Scientist: The feature that stands out at this site is a phenylalanine on a target helix, set among small and greasy neighbours. The target is a DUF370 domain-containing protein from Bacillota, and the binder is a 79-residue minibinder. Here are the two sequences to start from.

Target: MFLHLGGSTVVEGKKIIAILNLEKGSAFKNLLNNNQNKKVEDVSEGKPKALVLTDDRIYITPISSLTLNKRAKEFFLL

Starting binder: NEFEEFIKAGEKGAKLAKELNEDYASIFVRSKESFEILFNFLKNMLKLAKQQGGEEGKEAEKEILIMIAAFVKEMKKHQ

The predicted pose of the binder on its target:
């Protein structure tokens, strides 16, 4: 099952490691962009609300971490 | 050990969130195995923020400490 991250971008639920809140994280986002060891795919269109960490890349999305968390819990047993 | 230092960083982050009148959000972590990956990710980002320094580095450190607080809270739910 796929999690929609904005625009035409989807991610397989099984590839997701974690979802982090970026709404108060502008300095963190800048640090990440300057120092990443992983490919960063920013699909937020200037409205970053959440970071989705996967095995092979990091997504920055305009969809809130709260919304993504609710949707992602349907895929996982925690 | 480094895990105990990470827990203390989370306590500092929780205090910062309260002082800033910010509600630190819970994070989503897919599985127990993913906690180790996220731990290493946040630990590395905290190191980079401290190395950057300056006002932006200090602000990044605060943001990361709050994320670590959310991580520790989420991890305790799975113990």

Which residues meet that phenylalanine?

Colleague: It is the target's Phe28. The binder's Phe41, Met45, Glu63, Ile64 and Met67 all contact it, from two neighbouring helices. A binder loop, including Arg30, runs along the target's Lys14 to Ile19 strand and its Phe76. Everything we discuss, structures and binding effects alike, is computed, and nothing has been measured.

Scientist: Take the design with Leu38Ala + Ala49Met + Glu59Val. What do those residues do at the start?

Colleague: Leu38, on the second helix, packs against the target's Ala18. Ala49 only grazes Leu31, and Glu59 on the third helix rests on Ala27. With all three changes, predicted binding is weaker, so the starting sequence remains the parent sequence. Met49 does gain a firm contact with Leu31, but Ala38 just brushes Ile17 and Leu53, and Val59 just brushes Gly25. Arg30 also loses its hydrogen bonds to the backbone of Lys14 and Ile16. One likely factor is that alanine is too small to replace leucine's greasy contact, though the three changes can't be separated.

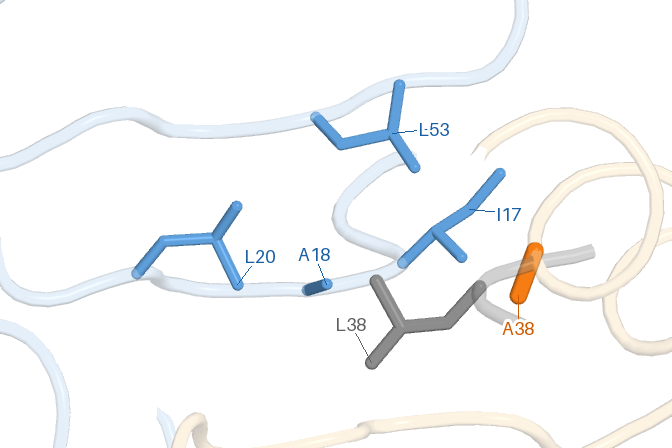
Leu38Ala in close-up, with the old side chain in gray, the new one in orange and the target's Ile17, Ala18, Leu20 and Leu53 in blue. Each close-up shows one of several predicted models, with close polar atoms joined by dashes; some don't hold up in repeat predictions, and the text doesn't count them.

Scientist: Next, Ile64Val on its own. That residue faces Phe28, doesn't it?

Colleague: Yes, Ile64 sits on the third helix and packs against the target's Phe28. The change leaves predicted binding about the same, and it isn't carried forward. Val64 keeps the Phe28 contact, probably because it is still a branched, greasy side chain, only slightly smaller.

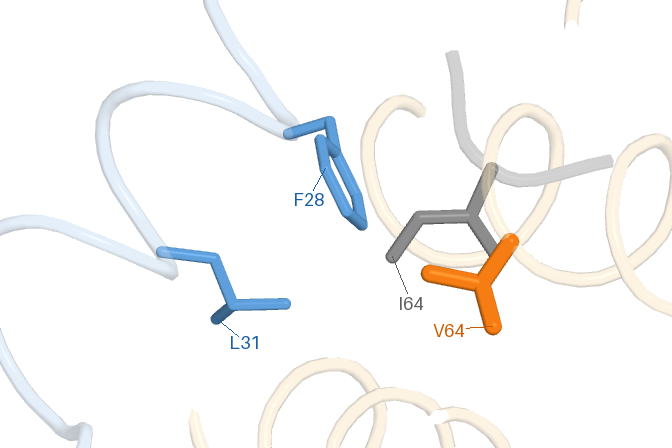
Ile64Val beside the target's Phe28 and Leu31.

Scientist: What about Phe41Ile + Gln52Arg + Glu56Ala?

Colleague: Phe41 is a central contact on the second helix, touching the target's Phe28, Leu53 and Ile58. Gln52 lies against Leu31, and Glu56 hydrogen-bonds to Asn30. Predicted binding is weaker for this design, and the parent sequence stands. Ile41 holds on to Leu53 alone, Arg52 merely skims Leu31, and Ala56 has no lasting contact. Arg30's hydrogen bonds to the target backbone disappear as well. Losing an aromatic ring from a greasy pocket may be part of it, but three changes came together.

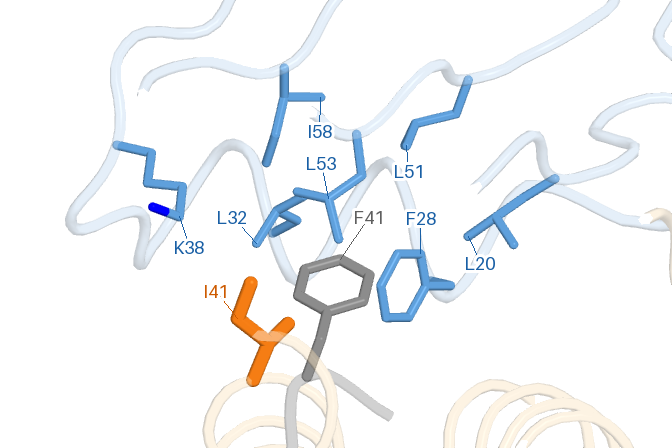
Phe41Ile with the target's Phe28, Leu51, Leu53 and Ile58.

Scientist: Then Ala25Ser, in the loop between the first two helices. What does Ala25 touch?

Colleague: Nothing on the target, at least not steadily. Even so, the serine version has stronger predicted binding, and Ala25Ser joins the parent sequence. Ser25 makes no steady contact either. Nearby, Glu22 now packs against the target's Lys24, and the backbone of Ile27 hydrogen-bonds to Asn69, while Arg30 loses its packing on Lys14. Since the new side chain touches nothing itself, the contacts don't really explain the gain.

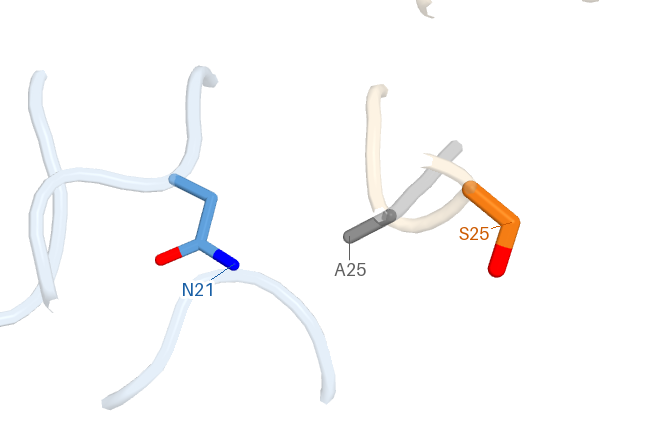
Ala25Ser, drawn with the target's Asn21.

Scientist: With Ser25 in place, consider Leu38Val + Met67Arg.

Colleague: In this parent sequence Leu38 packs on the target's Ala18 and Leu20, and Met67, on the third helix, packs on Phe28. The pair gives stronger predicted binding, so both changes are kept. Val38 touches Ile17, Ala18 and Leu53 only lightly. Arg67 still lies against Phe28 and adds hydrogen bonds to the backbone of Asn21 and Glu23. Those polar contacts are a plausible source of the gain, since methionine can't make them, but neither change is tested alone.

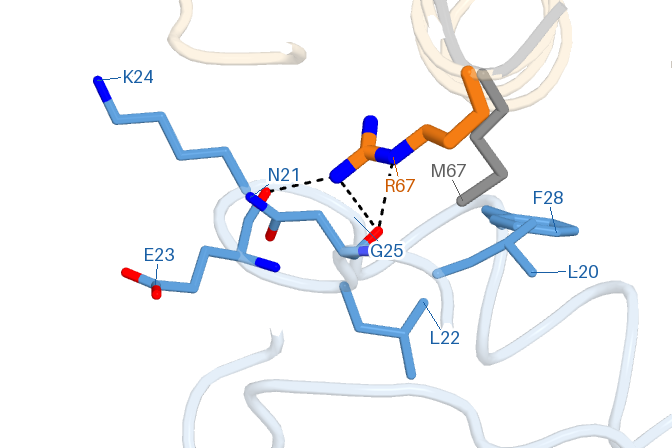
Met67Arg near the target's Leu20, Asn21, Glu23 and Phe28.

Scientist: Now Ala60Met, a larger side chain on the third helix.

Colleague: Ala60 packs on the target's Ala27 and Leu31. Swapping it makes no real difference to predicted binding, and alanine stays. Met60 keeps both contacts and reaches Asn30 too, while Glu56 loses its hydrogen bond to that same Asn30 and Gln52 lets go of Leu31. The added bulk probably buys contact in one place at the expense of its neighbours.

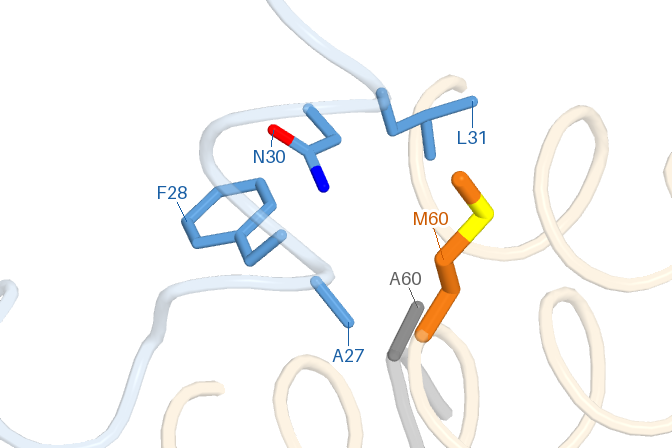
Ala60Met against the target's Ala27, Asn30 and Leu31.

Scientist: How does Ser26Val + Glu56Trp do?

Colleague: The side chain of Ser26, in the loop, hydrogen-bonds to the target's Ser65 and to the backbone of Leu66. Glu56 packs on Ala27 and hydrogen-bonds to Asn30. Together the changes make predicted binding weaker, and the parent sequence is unchanged. Val26 still packs on Ser65 and Leu66, and Trp56 packs on Asn30 and Leu31, so there is no shortage of contact. What goes missing is polar: neither new side chain replaces the lost hydrogen bonds, which may be the cost.

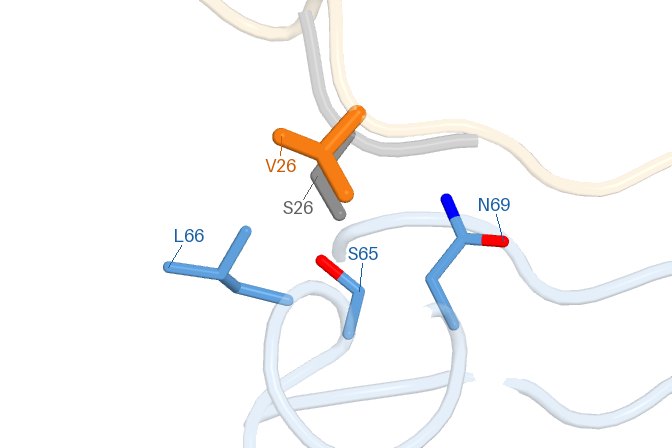
Ser26Val with the target's Ser65, Leu66 and Asn69.

Scientist: And Glu56Gln + Glu63Leu + Arg67Lys, all on the third helix?

Colleague: Glu56 and Arg67 act as described. Glu63 packs on the target's Gly25 and Ala27, and its side chain hydrogen-bonds to the backbone of Ser26, Ala27 and Phe28. This design comes out with weaker predicted binding and is dropped. Gln56 only grazes Ala27 and Asn30. Leu63 packs on Gly25 and Phe28 without any hydrogen bond, and Lys67 keeps the bond to Asn21's backbone but not the one to Glu23's. A greasy leucine can't satisfy the polar backbone that Glu63 was meeting, which probably matters, though the blame can't be divided.

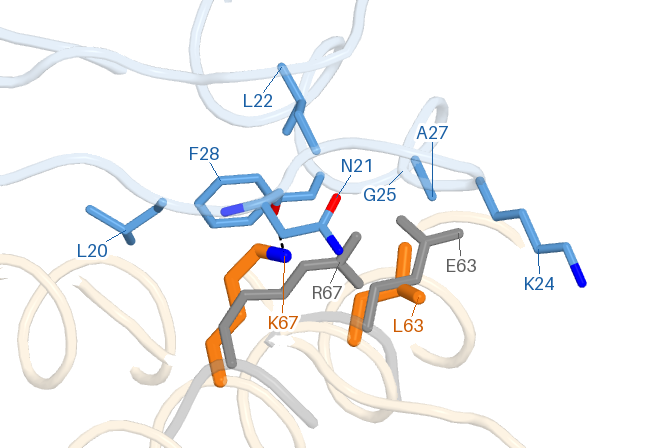
Glu63Leu and Arg67Lys around the target's Asn21, Gly25, Ala27 and Phe28.

Scientist: Try Glu56Ala + Glu63Gly, then. The same two glutamates, cut right back.

Colleague: So the contacts at stake are Asn30 and Ala27 for Glu56, and the Gly25 to Phe28 stretch for Glu63. Again predicted binding is weaker, and both glutamates stay. Ala56 just brushes Ala27, and Gly63 has no steady contact at all. The likely reason is simply that the side chains making the hydrogen bonds are gone, but the pair doesn't show which loss counts more.

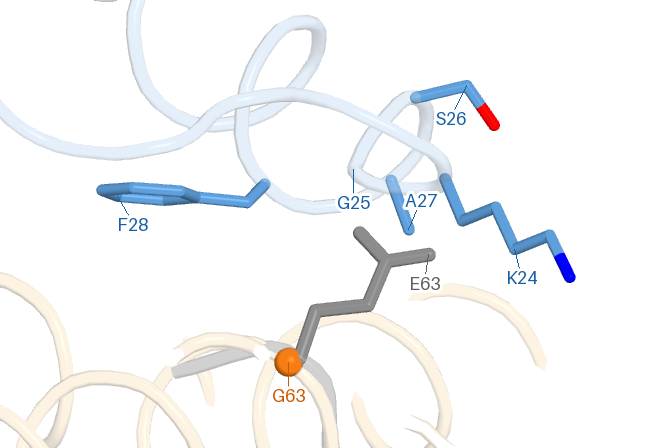
Glu63Gly beside the target's Gly25, Ser26, Ala27 and Phe28.

Scientist: Phe41Ile came up earlier in company. What about the change by itself?

Colleague: In the current parent sequence Phe41 touches the target's Phe28, Leu32, Leu51, Leu53 and Ile58. On its own, the isoleucine gives weaker predicted binding, so phenylalanine is retained. Ile41 keeps only Leu53. Leu42 picks up a contact with Phe28, yet Glu56 loses its bond to Asn30 and Gln52 its contact with Leu31. Here the effect does belong to this one change, and the smaller, non-aromatic side chain probably fills the pocket poorly.

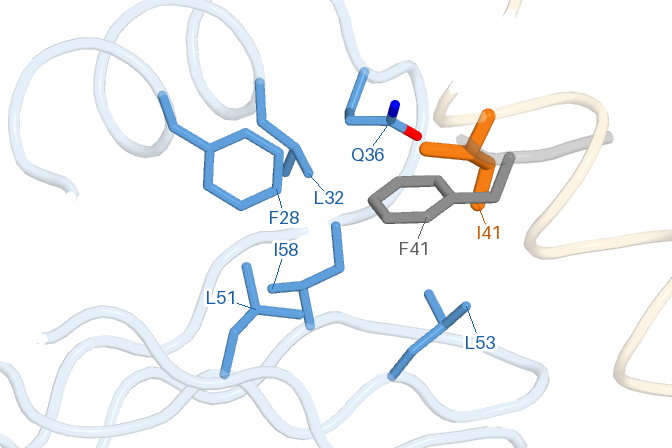
Phe41Ile alone, with the target's Phe28, Leu32, Leu51, Leu53 and Ile58.

Scientist: Gln52Asn is a gentler change. What is at stake there?

Colleague: One contact, with the target's Leu31, near the end of the second helix. Predicted binding hardly moves, and glutamine stays. Asn52 packs on Leu31 just as Gln52 did, so the shorter amide seems to do the same job.

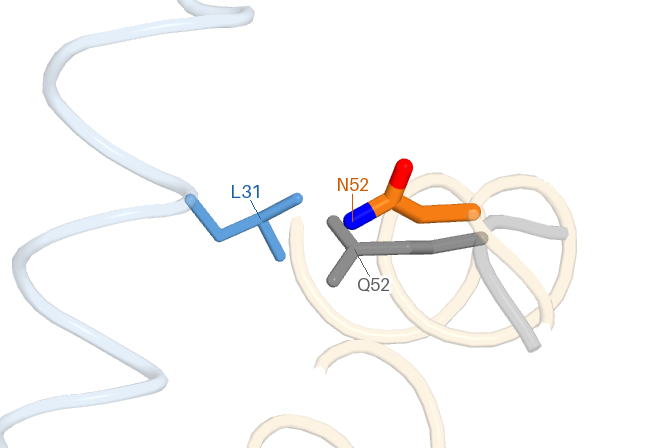
Gln52Asn next to the target's Leu31.

Scientist: Back to the loop, with Phe28Met. This is the binder's own Phe28, not the target's.

Colleague: Right. It packs on the target's Ile16, Ile19, Asn69, Ala72, Lys73 and Phe76, and its backbone pairs with that of Ile19. The methionine version is level with the parent sequence in predicted binding, and it isn't adopted. Met28 keeps the backbone pairing, Asn69 and Phe76 but drops the other contacts. Arg30 gains a backbone bond to Leu77, while Lys32 and Phe35 now pack on Leu78. Those gains may offset the losses.

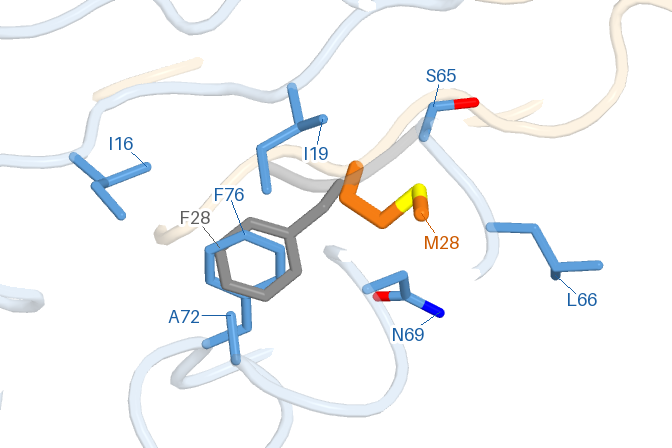
The binder's Phe28Met with the target's Ile16, Ile19, Asn69, Ala72 and Phe76.

Scientist: Then Ala60Tyr + Glu63His.

Colleague: Ala60 packs on Ala27 and Leu31, and Glu63 has its hydrogen bonds to the backbone of Ser26, Ala27 and Phe28. Predicted binding is weaker with the two changes, and neither is kept. Tyr60 adds Asn30 to its contacts, but His63 has just one hydrogen bond, to the backbone of Lys24, and packs only on Gly25. Phe41 also loses the target's Phe28. Histidine seems a poor stand-in for glutamate's negative charge here, though tyrosine's bulk could contribute.

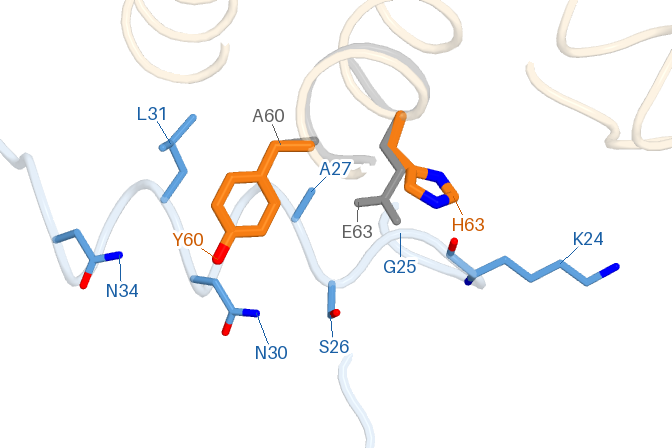
Ala60Tyr and Glu63His with the target's Lys24, Gly25, Ala27, Asn30 and Leu31.

Scientist: What of Ile27Met + Phe28Lys + Ser34Leu?

Colleague: Ile27 packs on the target's Leu20, and its backbone hydrogen-bonds to Asn69. The binder's Phe28 has the broad contacts just listed, and Ser34, at the start of the second helix, packs on Ile17. This trio gives stronger predicted binding, and all three changes enter the parent sequence. Met27 keeps Leu20, Lys28 keeps Asn69, Phe76 and the backbone pairing with Ile19, and Leu34 still packs on Ile17. Arg30 and Ser31 now meet Leu77, and Lys32 meets Leu78. Leucine offering Ile17 a greasier partner than serine may help, but the credit can't be split.

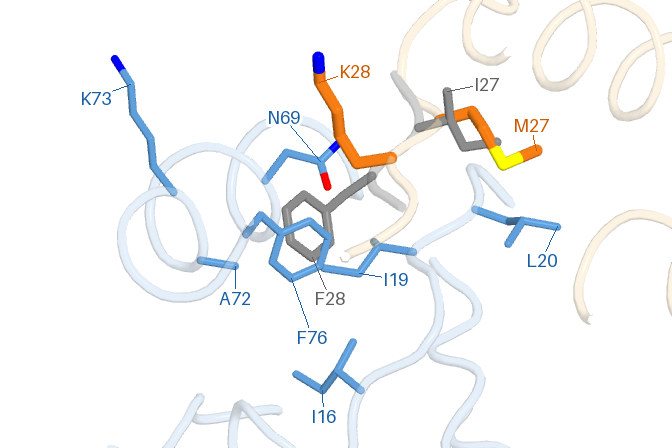
Ile27Met and the binder's Phe28Lys with the target's Ile19, Leu20, Asn69 and Phe76.

Scientist: On that new parent sequence, Arg30Gln.

Colleague: Arg30's side chain hydrogen-bonds to the backbone of Lys14 and Ile16 and packs on Lys14 and Phe76, while its own backbone pairs with Ile17 and Leu77. Glutamine makes predicted binding weaker, so arginine remains. Gln30 bonds to the backbone of Gly13 instead, packs on Ile17 and Phe76, and keeps the pairing with Ile17 but not Leu77. The shorter, uncharged side chain probably can't cover the same ground.

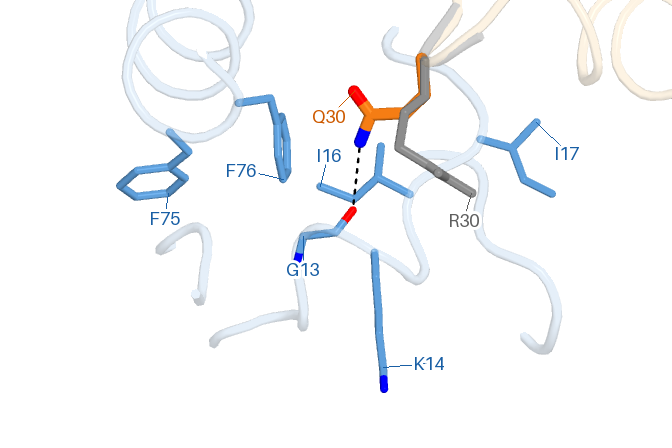
Arg30Gln with the target's Gly13, Lys14, Ile16, Ile17 and Phe76.

Scientist: And Lys28His + Val29Leu + Arg67His?

Colleague: Lys28 and Arg67 have the roles we've covered, and Val29 only skims the target's Ile17, Ala18, Phe76 and Leu78. Here predicted binding is much weaker, and the parent sequence holds. His28 keeps Asn69 but loses Phe76 and the backbone pairing with Ile19. Leu29 still just skims Ile17 and Ala18. His67 packs on Leu20, Asn21 and Phe28 but bonds only to Asn21's backbone, not Glu23's. Histidine is shorter than lysine or arginine and carries less positive charge, which may account for some of the drop.

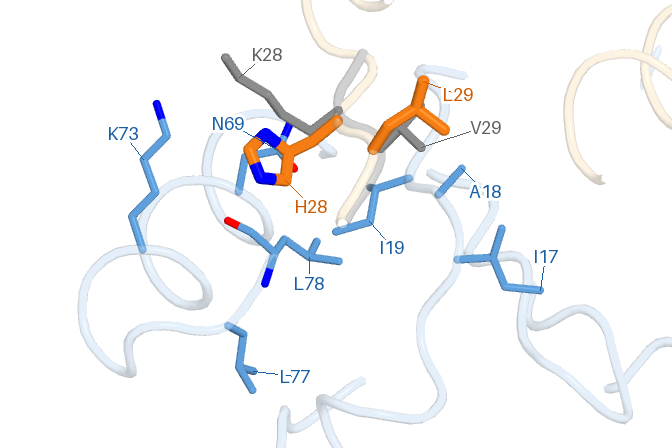
Lys28His and Val29Leu with the target's Ile17, Ala18, Ile19, Asn69 and Leu78.

Scientist: So where does that leave the best design?

Colleague: It is the parent sequence as it now stands, carrying Ala25Ser + Ile27Met + Phe28Lys + Ser34Leu + Leu38Val + Met67Arg. Its predicted binding is much stronger than the starting binder's.

Best design: NEFEEFIKAGEKGAKLAKELNEDYSSMKVRSKELFEIVFNFLKNMLKLAKQQGGEEGKEAEKEILIRIAAFVKEMKKHQ

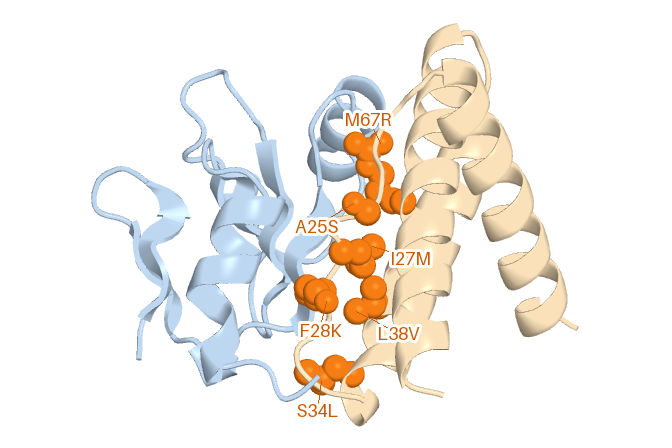
The whole complex, with the target in pale blue, the binder in pale orange and the side chains that differ from the start as orange spheres.

Scientist: What does this target want from a binder, then?

Colleague: The predictions favor a large aromatic side chain at 41, filling the greasy pocket around the target's Phe28, Leu51, Leu53 and Ile58. Isoleucine is worse there even alone. Position 64 needs a greasy side chain, and isoleucine or valine will do. In the loop, the predictions favor arginine at 30, where glutamine alone is weaker.

Scientist: And the polar positions on the third helix?

Colleague: Keep glutamate at 63, facing the backbone of Ser26 to Phe28. Leucine, glycine and histidine all appear in weaker designs, though always with other changes. Glutamate at 56 has the same kind of support. Arginine at 67 looks favorable for the backbone of Asn21 and Glu23, while lysine and histidine appear only in weaker sets, so that case is suggestive.

Scientist: Where is there freedom, and what should be avoided?

Colleague: Position 52 accepts glutamine or asparagine, and 60 accepts alanine or methionine. At 28, phenylalanine and methionine are about equal, and lysine belongs to a stronger trio. Serine at 25 helps by itself, for reasons the contacts don't show. The thing to avoid is trading hydrogen bonds to the target's backbone for bulk or grease: more contact alone doesn't bring stronger predicted binding here.